Tuning a minibinder against an archaeal heptose phosphatase

The surface this binder covers is mostly helical, a patch of oily side chains edged by charged ones. It belongs to an archaeal D,D-heptose 1,7-bisphosphate phosphatase, and the binder is a helical protein of 76 residues. Every structure and outcome here is computed, and nothing rests on a binding measurement.

The target sequence: MNKAFFIDKDGTLVDNSKYPYEIPSDNLLTSDVIEGLFYLKEKGYKLLIISNQSWIAKGRMTYNQVTEIFEKLLKKLNILGIKIDGYYFCPHKSSDNCNCRKPKTGLVMQAVKEHSLNLQESFFVGDMEDDILTGKNSKIKTILVKTGCGKDYFSKISPDYTIKNINEIRKIV

The starting binder: NKSEEEEELEKELRKVRKAMRKLIRDFLRSNDEDDPEPVEKFQKKYYKLRKTFRKLLKELRKLSGNSPVVREFAFF

The predicted pose of the binder on its target:
Amino acid sequence: MNKAFFIDKDGTLVDNSKYPYEIPSDNLLTSDVIEGLFYLKEKGYKLLIISNQSWIAKGRMTYNQVTEIFEKLLKKLNILGIKIDGYYFCPHKSSDNCNCRKPKTGLVMQAVKEHSLNLQESFFVGDMEDDILTGKNSKIKTILVKTGCGKDYFSKISPDYTIKNINEIRKIV
Amino acid sequence: NKSEEEEELEKELRKVRKAMRKLIRDFLRSNDEDDPEPVEKFQKKYYKLRKTFRKLLKELRKLSGNSPVVREFAFF
């Protein structure tokens, strides 16, 4: 069975602090995560993106536009020699009552099937309470990054680990 | 009690790492990923630096084992 890092996208892999009113920009994916992602691949982790993309249900983006953003991100990482093993996103808004929107576990369970994952050897990393809850609801070790919304993380839900950004991942594994 | 050779290897490793970090940052800011010529130029330079880095790290590991410095550089 395989071990994985489940990784949130916005605020964790890409900097969303300068997004004015849209889902933009890969530009700040940049040096804060790249060395950490290399390290995780060298350690034998599958890298799996888990993301809520509620702008689809809100009519601000199409499903195809979101898919294109993910494919561009993966292409950029692949050029650097970093293979992302899969991505999963929920297209729903919270009122749709789906099973896939974080903190529900539907996307994690789908990834477990598709990649034959051992969750006891896996981690969930993100910048928001929903990420930490998804990890806990899936019985996965949780990591909060202090990027994005993690800078102002105030919640009774305690992550197992807290790091500045993904480049500090060697402190944990 | 680092040797002069160990200190020189560490200096070269830091220099190559700095160059790789700059090259990565510039590529990620460029939006060039769909343009074959810029991508090819980036990859040629990037993987040459990465090969040099790994060679230097292997040499340092022979001199100092799996020291804290060697572990610090083991990202690339």
């Amino acid at each position: 069975m395989n071990k994985a890092f489940f990784i949130d996208k916005d605020g964790t892999l890409v900097d969303n602090s300068k997004y004015p009113y849209e889902i933009p920009s890969d530009n700040l994916l940049t040096s804060d995560v790249i060395e950490g992602l290399f390290y995780l691949k060298e350690k034998g982790y599958k890298l799996l993106i888990i993301s809520n993309q509620s702008w689809i249900a809100k009519g601000r983006m199409t499903y195809n536009q979101v898919t294109e953003i993910f494919e561009k991100l993966l292409k950029k990482l692949n050029i650097l020699g970093i293979k992302i093993d899969g991505y999963y996103f929920c297209p729903h808004k919270s009122s749709d009552n789906c099973n896939c929107r974080k903190p529900k576990t539907g996307l994690v369970m789908q990834a477990v099937k598709e990649h034959s994952l051992n969750l006891q050897e896996s981690f969930f990393v993100g910048d928001m309470e929903d990420d930490i809850l998804t990890g806990k609801n899936s019985k996965i070790k949780t990591i909060l990054v202090k990027t994005g919304c993690g800078k102002d993380y105030f919640s009774k839900i305690s992550p197992d680990y807290t790091i500045k950004n993904i480049n500090e991942i060697r402190k944990i594994v | 009690n680092k040797s002069e050779e160990e200190e020189e290897l560490e200096k070269e490793l830091r220099k190559v790492r700095k160059a790789m970090r700059k090259l990565i940052r510039d590529f990620l800011r460029s939006n060039d990923e769909d343009d074959p010529e810029p991508v090819e130029k980036f990859q040629k330079k990037y993987y040459k630096l990465r090969k040099t880095f790994r060679k230097l790290l292997k040499e340092l590991r022979k001199l100092s084992g799996n020291s804290p410095v060697v572990r610090e550089f083991a990202f690339f």

At each step, a script makes several changes to the incumbent, the best design so far. Changes always refer to binder residues.

Is I24V+Y46W+F75Y predicted to make the binder stickier? In the binder, I24 rests on the target's I34 and L80, Y46 lies against the target's F38 and L80, and F75 meets the target's E35, Y39 and R170. Yes, it is predicted to be stickier, and it becomes the incumbent. The smaller V24 keeps only L80, while W46 retains the tyrosine's contacts, including a hydrogen bond to the L80 backbone. Y75 adds a hydrogen bond to the backbone of target N167. That bond or the broader tryptophan ring may help, though neither is tested alone.

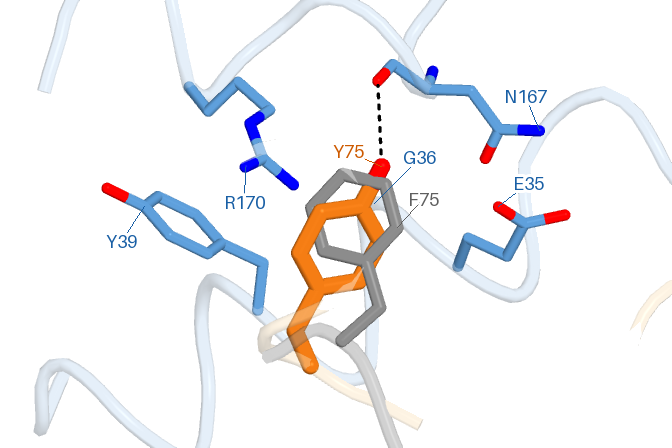
F75Y beside target E35, Y39, N167 and R170, with the old side chain gray, the new one orange and target residues blue. Here and below, any dashes link polar atoms that lie close in one sampled model; some don't hold up in repeat predictions, and the text doesn't count them.

Does R25D+E72L+Y75K leave the target held more firmly in the prediction? Binder R25 has no steady partner, E72 grazes target R170, and Y75 has the contacts just described. No, the predicted hold is far weaker, and the variant has no reliable placement on the target. With no contacts to read, one guess is that lysine brings an unwelcome positive charge near R170.

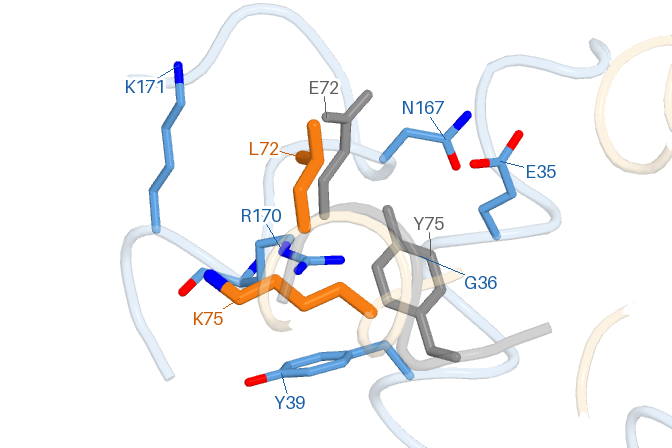
Y75K and E72L laid onto the earlier design's pose, near target E35, Y39, R170 and K171.

True or false: F27E+L28Y+R50Q is expected to bind less tightly than the incumbent. Binder F27 sits against target I79, binder L28 against target L29, and binder R50 against target F38. True, predicted binding is much weaker, with no trustworthy pose. Replacing a greasy ring with a charged glutamate beside an isoleucine is a plausible cost, and tyrosine may be too bulky for the leucine's place.

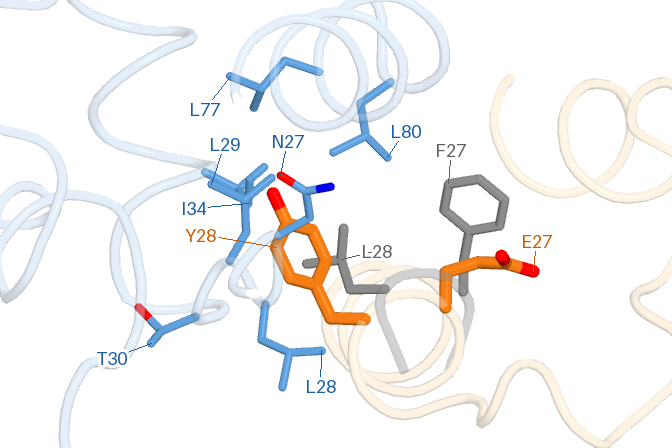
L28Y and F27E laid onto the earlier design's pose, with target L28, L29, I34 and L80.

Should we expect R25Q+R50G+R71T to keep, gain or lose binding? Of these binder arginines, R25 has no lasting contact, R50 leans on target F38, and R71 brushes target R170. It is predicted to lose a great deal, and its position on the target is uncertain. Glycine leaves nothing to cover F38 and tends to loosen a helix, which could explain part of the loss.

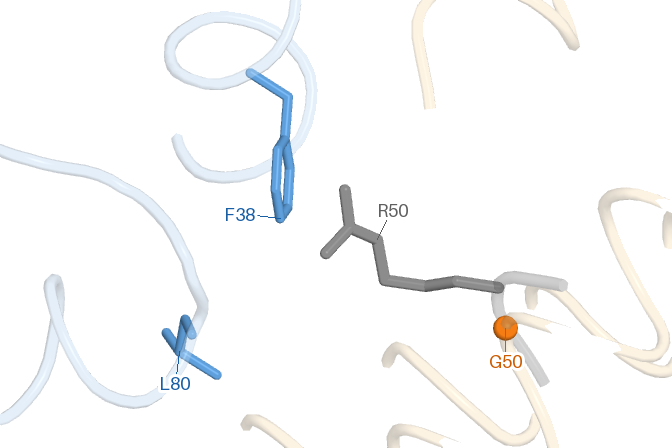
R50G with target F38 and L80.

Is the modelled binder stickier with R25Y+F27I+L28K? Binder R25 is unengaged, while its neighbors F27 and L28 touch target I79 and L29, respectively. No, it is predicted to be far less sticky, and no convincing complex emerges. Lysine puts a charge where a leucine was packed, near a lysine-rich target helix, and isoleucine may not fill the space the ring leaves.

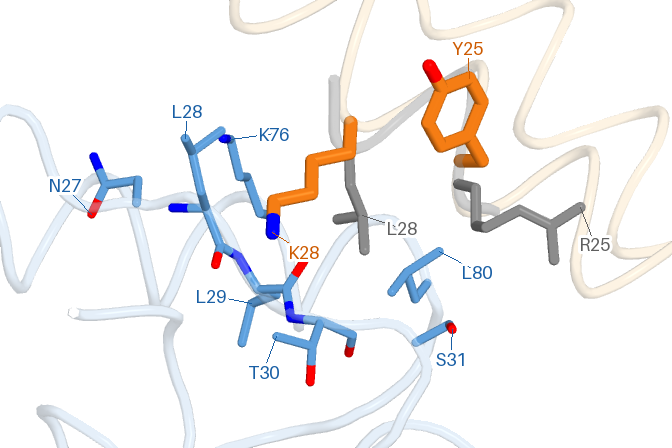
L28K and R25Y laid onto the earlier design's pose, near target L29, T30, S31 and K76.

What about N31D+F73N+Y75K: is the computed grip any firmer? Binder N31 hydrogen-bonds to target K76, F73 has no regular partner, and Y75 lies among target E35, Y39, N167 and R170. No, the modelled grip is much looser, without a dependable pose. Y75K has now appeared in two large losses, which makes it a suspect, although removing F73 could also unsettle the binder's tail.

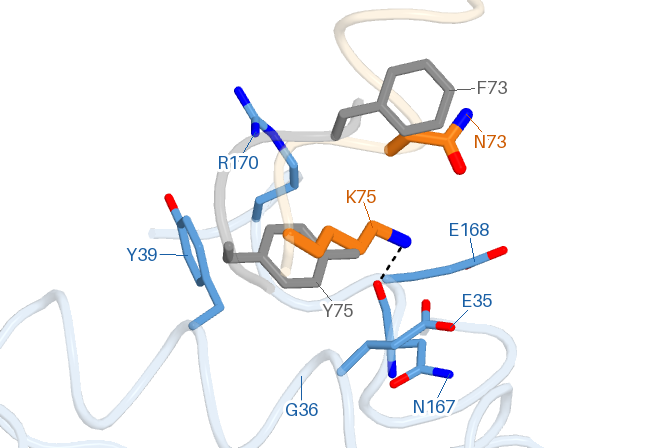
Y75K and F73N near target E35, Y39, N167 and R170.

True or false: E33D+W46L+F76K weakens predicted binding. Binder E33 lies along target K76, W46 covers target F38 and L80, and F76 touches target E35. True, it is predicted to bind less tightly. D33 only skims target K75, K76 and I79. L46 keeps its packing on L80 but loses F38 and the backbone hydrogen bond, and K76 of the binder merely grazes target Y39. Nearby, binder Y75 lets go of E35 and R170. The likely problem is thinner packing in several places at once.

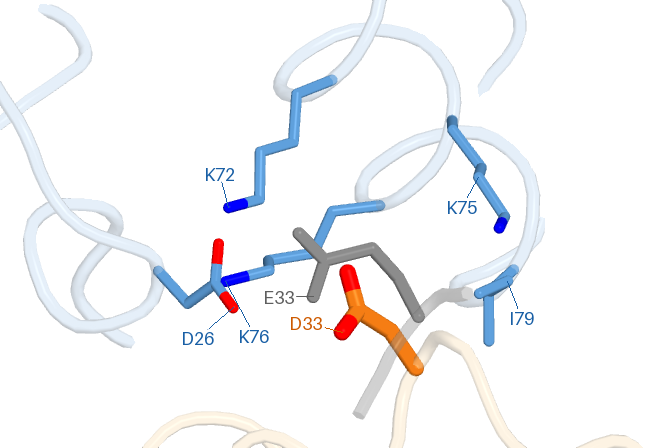
E33D with target K72, K75, K76 and I79.

Is R17E+E33D+R50E predicted to keep, gain or lose binding? Binder R17 just reaches target E35, E33 rests on target K76, and R50 rests on target F38. A large loss is expected, and the binder finds no clear seat. The new glutamates both face a target helix bearing the acidic E35 and E42, so repulsion is a reasonable inference.

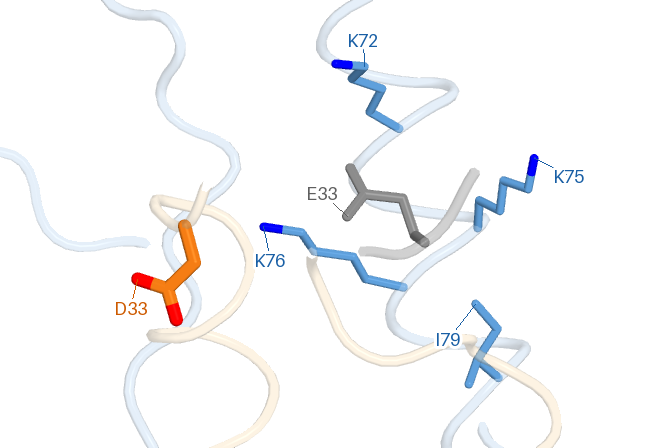
E33D laid onto the earlier design's pose, beside target K72, K75, K76 and I79.

Is R25Y+D34E+Y47Q expected to add stickiness? Binder D34 forms a salt bridge, a pairing of opposite charges, with target K75, while R25 and Y47 make no steady contact. No, the prediction is a less sticky binder. E34 keeps the bridge and the other new residues remain unengaged, but binder Q43 loses its hydrogen bond to the backbone of target I79. Beyond that, the contacts do little to explain the drop.

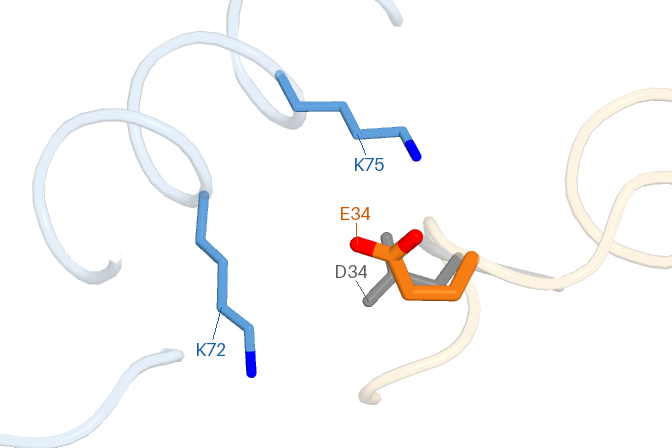
D34E with target K72 and K75.

Would R25D+L28M+A74N be expected to hold the target more firmly than the incumbent does? Binder L28 touches target L29, and neither R25 nor A74 has a stable partner. Yes, more firmly by prediction, and this is the new incumbent. M28 keeps L29 and also reaches target K76, with both packing and a backbone hydrogen bond. N74 settles against target E35, and D25 lightly touches target T30 and S31. Binder R17 and R21 gain salt bridges to target E35 and D32, respectively, though binder N31 loses its bond to K76. Flexible methionine may fit this spot better, but the credit belongs to the set. R25D also appeared in an earlier large loss, a reminder that a change can be masked by its companions.

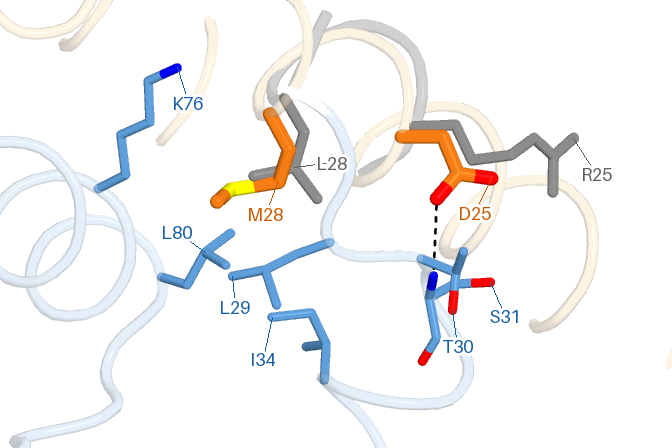
L28M and R25D among target L29, T30, S31, I34, K76 and L80.

True or false: R17L+R21Q+F27G loosens the modelled complex. Binder R17 pairs with target E35, R21 pairs with target D32 and E35 while touching S31, and F27 lies on target K76 and I79. True, computed binding falls sharply, and the pose cannot be trusted. The variant removes both charge pairing and a large hydrophobic side chain, and either could be costly.

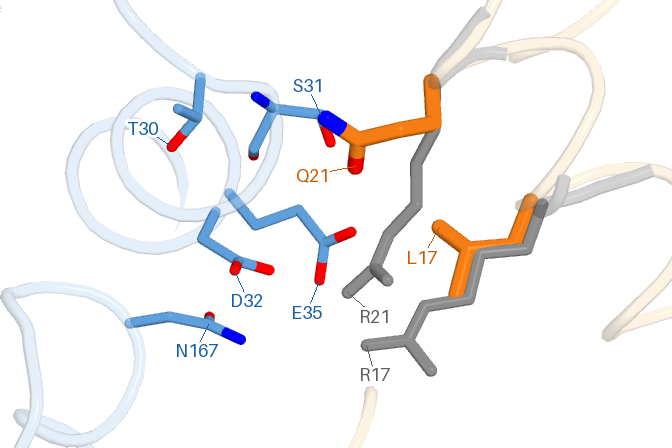
R21Q and R17L laid onto the earlier design's pose, near target S31, D32 and E35.

Will V24I+M28H+E33D keep, gain or lose predicted binding? Binder V24 now touches target I34 and L80, and M28 touches target L29 and K76. Binder E33 runs along target K72, K75 and K76, bridging to K72. It is expected to lose heavily, with no credible docking. Isoleucine at 24 was compatible with a pose in the starting design, so suspicion falls more on the polar histidine ring and the shorter reach of aspartate.

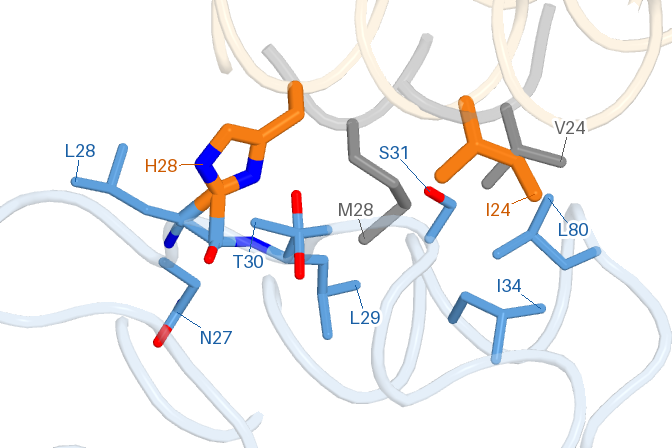
M28H and V24I near target L28, L29, I34 and L80.

Does Q43Y+Y75W+F76L make a stickier binder, as modelled? Binder Q43 packs against target I79 and hydrogen-bonds to its backbone, Y75 now rests on target E42, and F76 meets target E35 and F38. No, it is predicted to be much less sticky, and the arrangement of the chains is left in doubt. Tyrosine may be unable to reproduce the glutamine's bond, and leucine offers F38 no aromatic partner.

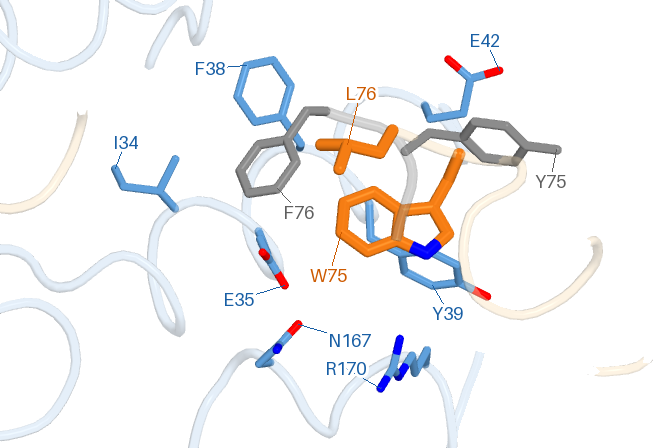
Y75W and F76L with target E35, F38, Y39 and E42.

Is the target predicted to be bound more firmly with E33K+Y47L+F76N? Binder E33 sits among target K72, K75 and K76, Y47 currently hydrogen-bonds to the backbone of target I79, and F76 touches target E35 and F38. No, far less firmly in the prediction, which yields no settled pose. Putting a lysine among lysines probably turns attraction into repulsion, and the other changes remove a hydroxyl and the terminal ring.

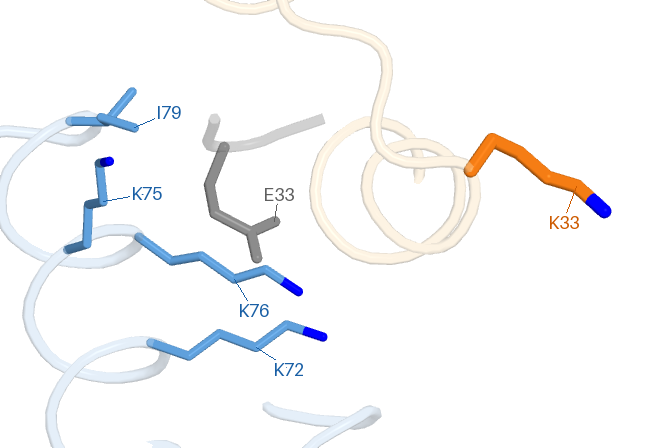
E33K laid onto the earlier design's pose, facing target K72, K75, K76 and I79.

True or false: F27W+S30Y+R50I is predicted to bind less tightly than the incumbent. Binder F27 covers target K76 and I79, S30 makes a backbone hydrogen bond to that K76, and R50 lies on target F38. True, modelled binding is weaker. W27 actually adds contact with target L80 and a hydrogen bond to the K76 backbone, and Y30 preserves the serine's bond. But I50 hardly reaches F38, and the salt bridges from binder R17 to target E35 and binder R21 to target D32 disappear. Those losses may outweigh the local gains.

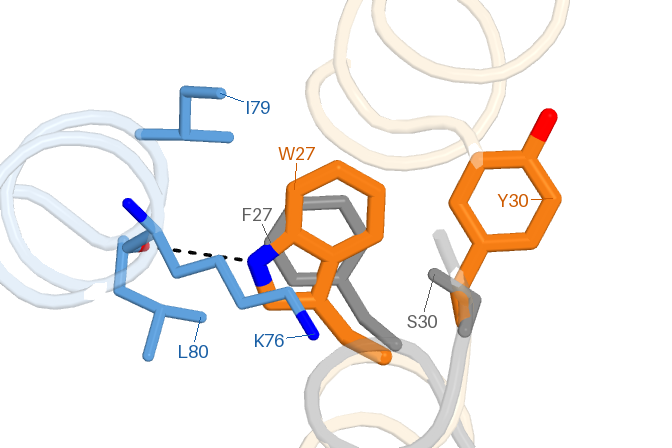
F27W and S30Y with target K76, I79 and L80.

Is E5A+L13M+Y75Q expected to keep, gain or lose binding? Binder E5 and L13 have no steady contact with the target, and Y75 leans on target E42. It is predicted to gain, and it replaces the incumbent. A5 and M13 make no steady contact either, and Q75 only brushes target F38 and E42. Binder V24 and D25 now pack against target T30, with D25 also hydrogen-bonding to it, while the R17–E35 and R21–D32 bridges from binder to target are lost. A subtle reseating of the first helix may be responsible, but the contacts give no clear cause.

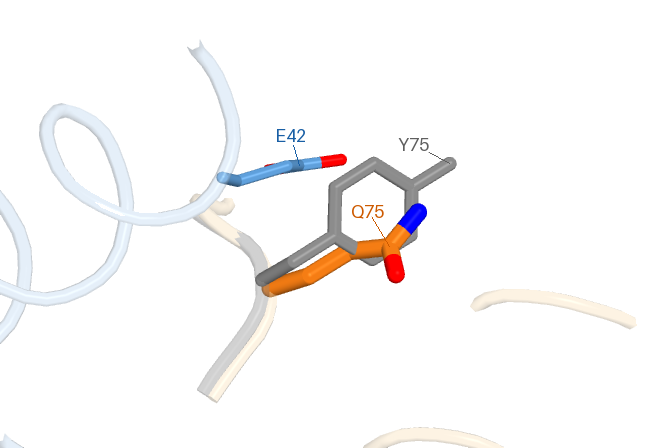
Y75Q beside target E42.

That design is the best overall. It carries E5A+L13M+I24V+R25D+L28M+Y46W+A74N+F75Q relative to the start, is predicted to bind far better, and has a confidently modelled interface.

The final binder: NKSEAEEELEKEMRKVRKAMRKLVDDFMRSNDEDDPEPVEKFQKKWYKLRKTFRKLLKELRKLSGNSPVVREFNQF

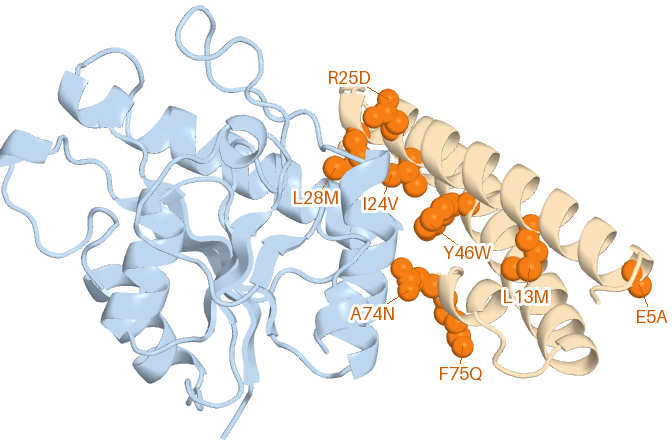
The whole final complex, with the target pale blue, the binder pale orange and side chains that differ from the start as orange spheres.

So what does this target want? The predictions favor hydrophobic cover for its I34, F38, L77, I79 and L80. The binder supplies it with a compact valine at 24, a flexible methionine at 28, another valine at 39 and aromatic rings at 27, 42, 46 and 76. The long side chain of binder R50 also lies on F38, while binder Q43 and W46 hydrogen-bond to the backbone at target I79 and L80.

Around that core, the predictions favor complementary charge and polar contacts: acidic binder E33 and D34 for the target's K72, K75 and K76, binder R21 for target E35, binder D25 for target T30, and binder N74 for target E35 and R170. Binder position 75 needs no ring, since glutamine serves in the best design.

They disfavor lysine at binder 33 or 75, shortening E33 to aspartate, charged or polar ring side chains at 28, and replacing F27, R50 or F76. Every variant with one of these is predicted to bind more weakly, but each carried other changes too, so they are warnings and not isolated effects.